Interviewer: The target is holo-[acyl-carrier-protein] synthase from Clostridium botulinum, and the site is a mostly helical patch with adjoining loops. The binder is an antibody Fv, its heavy chain (HC) and light chain (LC) each numbered sequentially.

The target sequence is: MIKGIGTDIVEIERIKKAIESNPNFINRFFTEKEIEYFKLRKFNANTISGNFAAKEAVSKALGSGFRGFGLMDIEVLRDELGKPIVNLSDKLYKMFNLDNYNIFISISHSNTDAIAYAIIEVI

The starting binder is: VH: QVQLQQSGPRLVRPSQTLSLTCAISGDSITNSQVQWSWIRQSPSRGLEWLGRTNYNKEWFNYYAVSVKSRITVNPDTSRNQFTLQLNSVTPEDTALYYCARLLLGDDGSGFFDYWGQGTLVTVSS VL: QSALTQPASVSGSPGQSITISCTGTSSFIARRAYVSWYQQHPDKAPKVLLYDDSKRPSGVSSRFSGSKSGNTASLTISGLQAEDQADYHCSSDADVFTYVFGGGTKLTVL

Here is the predicted structure of the unmutated complex.
């Protein structure tokens, strides 16, 4: 049973320029593991924008947007096949009672925009 | 000592372009540890950040949504100064205009550590 | 109007402590927003009192202190003096592209 759906779209150029103009912003929005993944991808703006959109989509799928938690509470990595996976902080598991839920995301890009889609389902 | 000196006309007619200059001494406009902003103040809206220019390997500009369609902030490296151009002004643009330096910190934080003297610009027929 | 909400005015007597609040939207937490505070005397440009929520630049009295909890930042002025009568502004970088100011607070020293 689906408990929540969220989507988000971000303009890649705005994300790219914000980080290039002040590179220290990446440390505010992304976990160390995400930044290590971005290093492997040479800080590709599509990848960074996709992860940003994915965090927003998950927050919407939880039904609140970012209320009581932040971008650092949602970590977006890739599995061995390149599929996006979501790791949540212990705080979010308690706040939304997520032990019996699966969270799925998908990320896509055009030349100008990154979009992410999140579904929360009951186990 | 960093100083910001403002210049420009104090009276502008409606529909014309407001143009102000901020000259920098004691720092370089290409200093990658800072950003250069325009801020205005009116009784009805208080302090209002308008936009910035900054250099980090290339030039960047960002503007407040409220003025984005009408504003340009231009650096001039040869004169070590930056300008504000605000097009199509109305009496609502009457305000005390400041230029300011934002000193960047770690994590992308920052604060406005040096301000110009202020220029009261009146938009009136 | 402003994404940051301050009380329009506060007052206190000499020697007292007062606190001025600055309340942001939910993006404060999401983006780990930093708050800076500015003092402005009449006919003068603003002058920074605090940055990064609670840090004082060189030359700013330790009577000025700051804190932040949830979506609300606070400026506390201890040992209130007549010279503290001024306008106080908070500012935030909650939007990664831009900066915003609160509406300002007029402090009256009675």

How do they meet?

Designer: HC loops lie along target E20 to N24 and reach target R28, which forms a salt bridge with LC D93. LC loops also cover target A18, F25 and F29. All structures and rankings here are computed predictions, with no experiment behind them.

Interviewer: The first design combines HC D to K at position 107 with LC D to E at position 93. How does it fare?

Designer: It ranks far lower than the start, which remains the incumbent, our best so far. Originally, the HC D107 backbone hydrogen-bonds to target R28, the partner of LC D93. The variant cannot be placed reliably, so its contacts are unknown and neither replacement can be singled out.

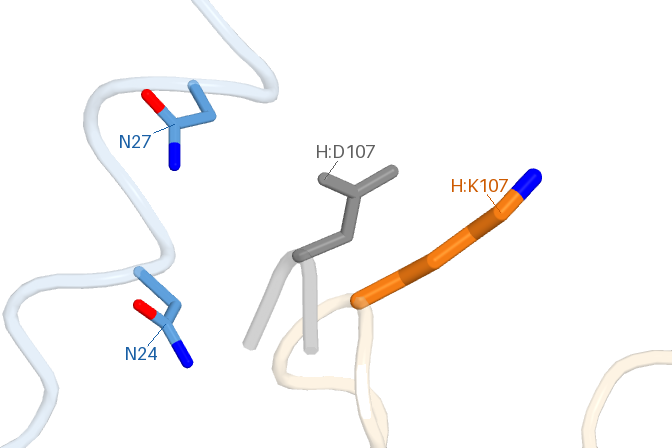
HC D to K at position 107 is overlaid on the earlier pose near target N24 and N27, with the old side chain gray, the new orange and target residues blue. In every panel, a dashed line is a polar contact in that particular model; the description keeps to bonds found in a majority of the models.

Interviewer: What about HC F to Y at position 60 with LC F to V at position 97?

Designer: That ranks lower. In the incumbent, HC F60 rests against target E20 and S21, and LC F97 against target R14 and A18. An added hydroxyl or a lost ring might disturb this packing, but there is no dependable pose to check.

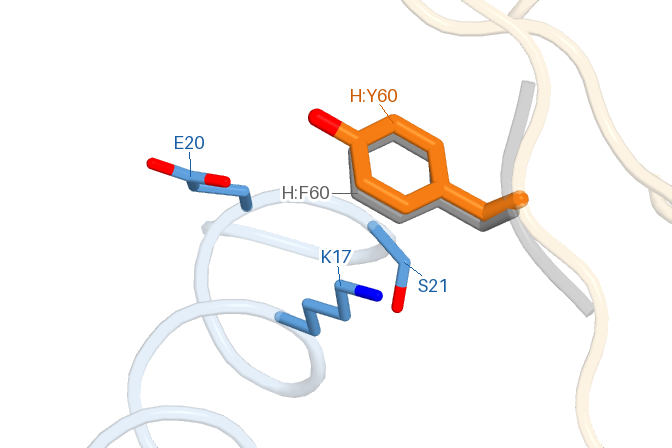
HC F to Y at position 60 is overlaid on the earlier pose beside target K17, E20 and S21.

Interviewer: And HC G to T at position 105?

Designer: It ranks higher and becomes the incumbent. This CDR-H3 residue keeps its backbone hydrogen bond to target N24, while HC D107 loses its bond to target R28 and LC V96 leaves target A18. The contacts don't explain the gain, though threonine may steady a loop that glycine leaves flexible.

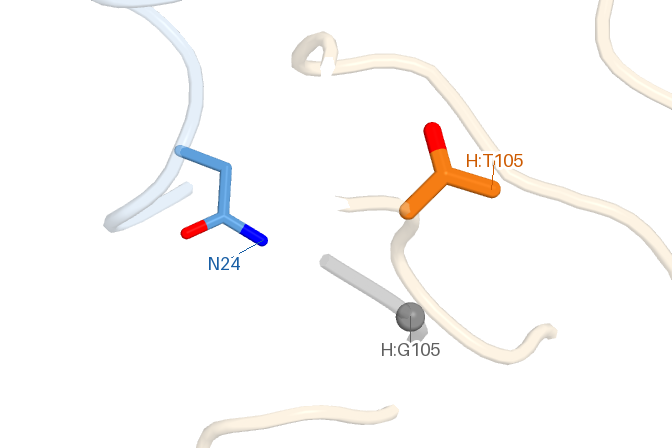
HC G to T at position 105 appears with target N24.

Interviewer: Next is HC D to E at position 106 with LC D to E at position 93.

Designer: The pair ranks lower. HC residue 106 retains its backbone hydrogen bond to target N27, and LC residue 93 its salt bridge to target R28. With charges and partners unchanged, the longer side chains may simply fit less comfortably.

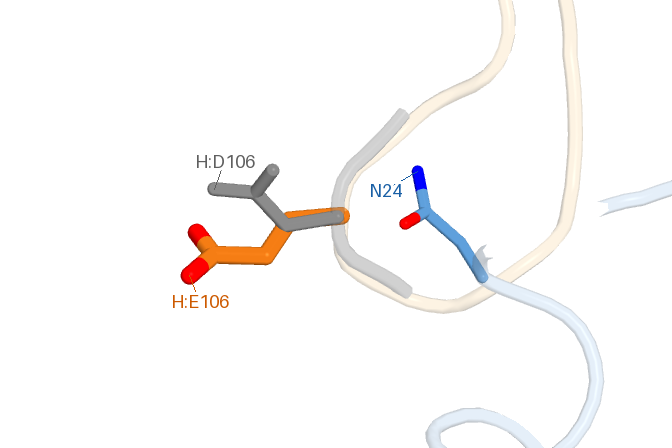
HC D to E at position 106 is shown near target N24.

Interviewer: How about HC D to K at position 107 with LC F to L at position 97?

Designer: This design ranks higher, and both replacements carry forward. HC residue 107 only grazes target N24, N27 and R28 in either form. In CDR-L3, leucine keeps the ring's packing against target K17 and A18 but not R14, and elsewhere LC R32 gains a salt bridge to target E56. Credit cannot be divided, but the lysine is evidently acceptable in this company.

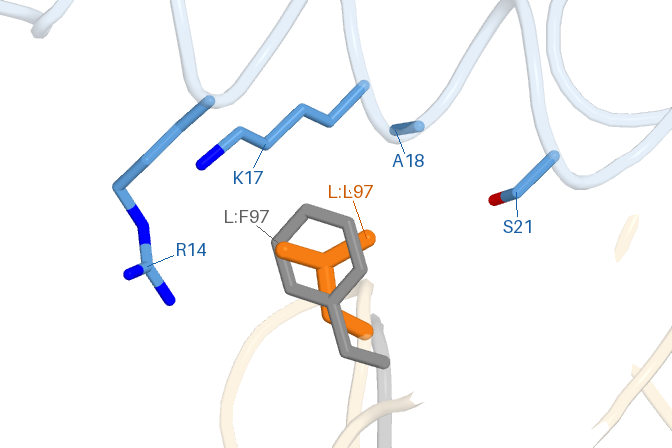
LC F to L at position 97 is shown among target R14, K17, A18 and S21.

Interviewer: What does HC R to T at position 52 do?

Designer: It ranks lower than the incumbent. The CDR-H2 arginine brushes target S21, whereas threonine makes no lasting contact. HC N61 gains a backbone hydrogen bond to target K17, and HC Y62 bonds to and packs against target S21. I infer that the long arginine helps organize its neighbours.

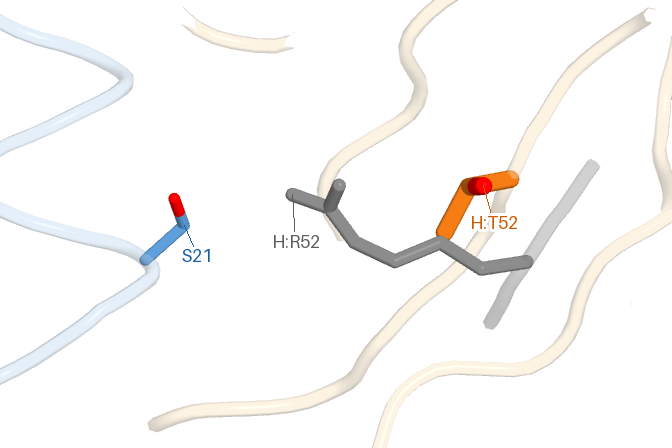
HC R to T at position 52 appears with target S21.

Interviewer: And HC F to L at position 60?

Designer: That also ranks lower. Phenylalanine covers target E20 and S21, while leucine reaches only E20. HC N54 trades its hydrogen bond to the target S21 backbone for packing, and HC Q35 bonds there instead. A flat ring probably suits this stretch of helix better than a branched chain.

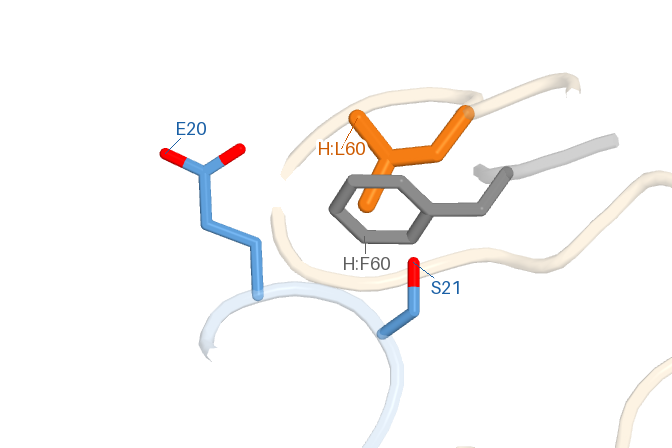
HC F to L at position 60 is drawn beside target E20 and S21.

Interviewer: Take LC R to N at position 31 with LC D to G at position 95.

Designer: Together they rank lower. In the incumbent, LC R31 forms a salt bridge with target E56, and LC D95 holds target R14 through a salt bridge, packing and a backbone hydrogen bond. Asparagine lies against target F66 instead, and glycine has no stable partner. Losing complementary charges is a plausible cause, though either replacement could dominate.

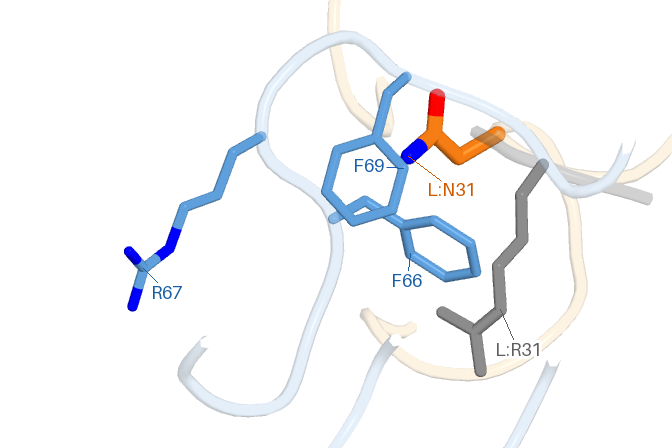
LC R to N at position 31 is shown near target F66, R67 and F69, with the old binder overlaid on the new pose.

Interviewer: What happens with HC R to Y at position 52 and LC Y to V at position 34?

Designer: The design ranks far lower. Beforehand, HC R52 skims target S21 and LC Y34 leans on target R28; afterwards, no trustworthy pose emerges. Valine lacks the aromatic face that can support an arginine, but the HC replacement may matter as much.

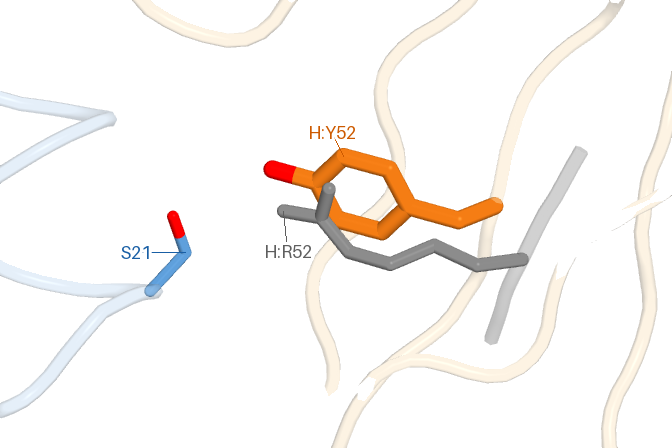
HC R to Y at position 52 is drawn with target S21.

Interviewer: And HC S to G at position 109?

Designer: It ranks about level, so the incumbent stays. Serine lightly touches target R28, and glycine is just as marginal beside target N22. This CDR-H3 side chain seems to contribute little.

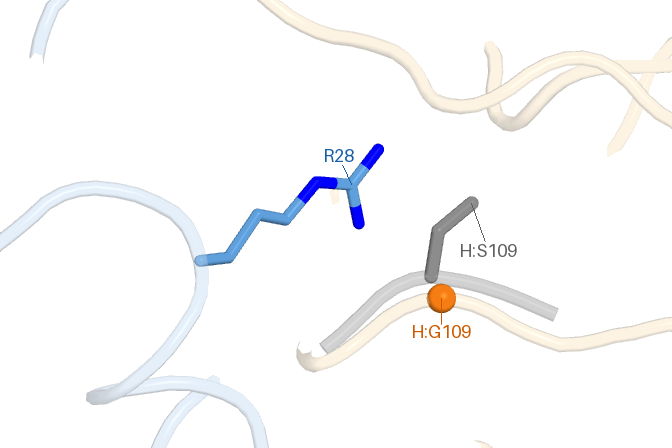
HC S to G at position 109 appears near target R28.

Interviewer: How does HC F to N at position 60 compare?

Designer: It ranks lower. Asparagine packs against target E20 and hydrogen-bonds to its backbone, and HC Q35 gains a bond to the target S21 backbone. As with leucine, however, the ring's packing on target S21 disappears, and the added hydrogen bonds apparently don't compensate.

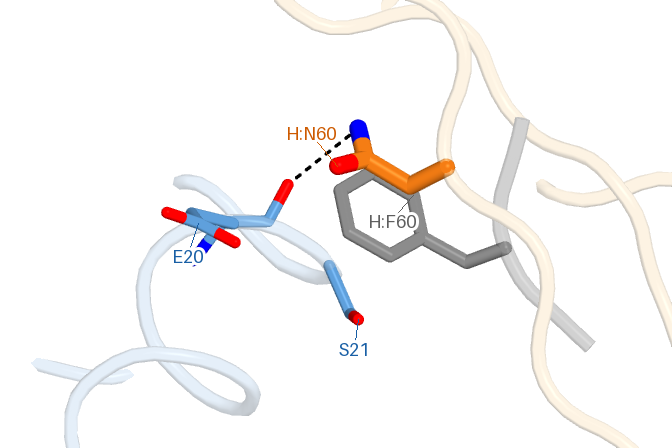
HC F to N at position 60 is shown beside target E20 and S21.

Interviewer: Consider HC F to Y at position 60 with LC L to F at position 97.

Designer: That combination ranks far lower. Tyrosine still covers target E20 and S21, and phenylalanine still meets target K17 and A18, so the contacts leave the drop unexplained. Both replacements add bulk, which may strain the fit.

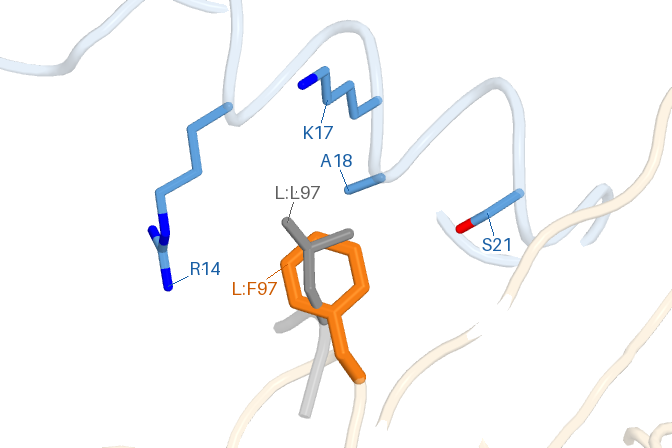
LC L to F at position 97 is drawn among target R14, K17, A18 and S21.

Interviewer: What about LC R to Y at position 32 with LC V to F at position 96?

Designer: This ranks far higher and becomes the incumbent. In CDR-L1, tyrosine preserves the backbone hydrogen bond to target R28 and the packing on target F29. It exchanges the salt bridge to target E56 for a hydrogen bond and packs against target F52 and E56. In CDR-L3, phenylalanine keeps valine's contacts with target F25 and F29 and extends to target I15 and F52. The rings probably fill this hydrophobic patch more completely, though their separate shares are unknown.

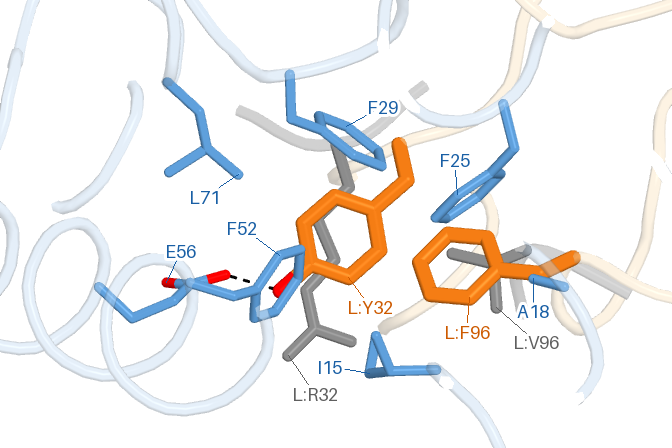
LC R to Y at position 32 and V to F at position 96 appear with target I15, A18, F25, F29, F52, E56 and L71.

Interviewer: And HC R to V at position 52 with HC D to G at position 106?

Designer: They rank far lower. In this incumbent HC R52 hydrogen-bonds to target S21, whereas valine has no persistent contact. HC residue 106 stays at the fringe of target N24 and N27. HC Q33 loses its bond to target N24, and HC N56 and L104 come off target P23, while the LC gains packing on target F66 and R14. This suggests a shift that loosens the HC side.

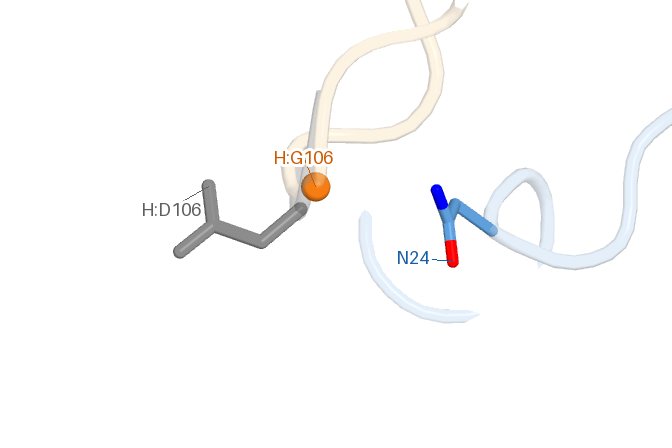
HC D to G at position 106 is shown near target N24.

Interviewer: Where does HC K to D at position 107 with HC G to Y at position 108 land?

Designer: It ranks far lower than the incumbent. Aspartate, like lysine, scarcely meets the target. Tyrosine packs against target N24, N27 and R28, and LC F96 gains contact with target R14, but glycine's backbone hydrogen bond to target N22 is gone. The loop may need glycine's shape to make that bond, although neither replacement is tested alone.

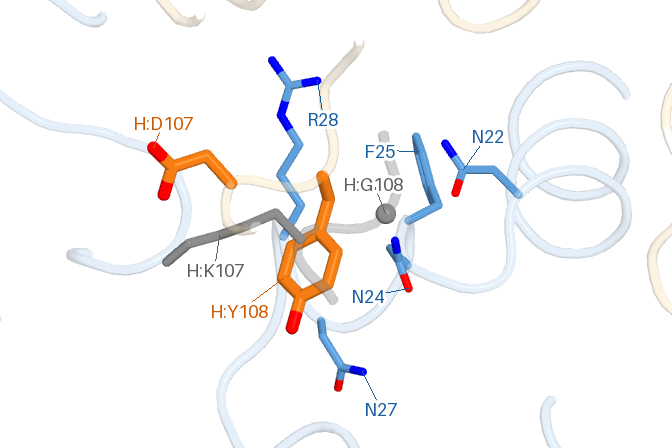
HC G to Y at position 108 and K to D at position 107 appear with target N22, N24, F25, N27 and R28.

Interviewer: Which design is best overall?

Designer: The one carrying HC T105 and K107 with LC Y32, F96 and L97. It ranks far higher than the start, and its interface is predicted with confidence.

Its sequence is: VH: QVQLQQSGPRLVRPSQTLSLTCAISGDSITNSQVQWSWIRQSPSRGLEWLGRTNYNKEWFNYYAVSVKSRITVNPDTSRNQFTLQLNSVTPEDTALYYCARLLLTDKGSGFFDYWGQGTLVTVSS VL: QSALTQPASVSGSPGQSITISCTGTSSFIARYAYVSWYQQHPDKAPKVLLYDDSKRPSGVSSRFSGSKSGNTASLTISGLQAEDQADYHCSSDADFLTYVFGGGTKLTVL

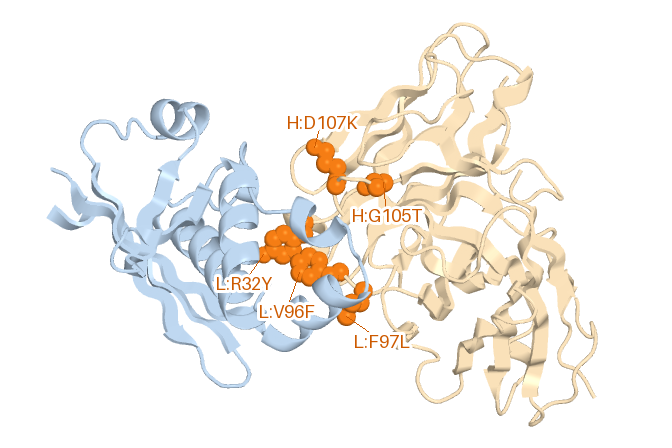
The whole final complex shows the target in pale blue and the binder in pale orange, with side chains that differ from the start as orange spheres.

Interviewer: So what does this target want from a binder?

Designer: The predictions favor aromatic rings at LC positions 32 and 96 against the patch formed by target I15, F25, F29 and F52, with leucine at LC position 97 over target K17 and A18. Around that core they favor matching charges: LC R31 for target E56, LC D95 for target R14, and LC D93 for target R28, which LC Y34 also supports.

On the HC, they favor phenylalanine at position 60 and arginine at position 52 beside target S21. In CDR-H3, they prefer threonine at position 105 and glycine at position 108, whose backbones bond to target N24 and N22.

They argue against leucine or asparagine at HC position 60 and against shortening HC R52. From paired replacements only, they also caution against tyrosine at HC positions 60 and 108, glutamate at LC position 93, and removing the LC charges that face target E56 and R14 at positions 31 and 95.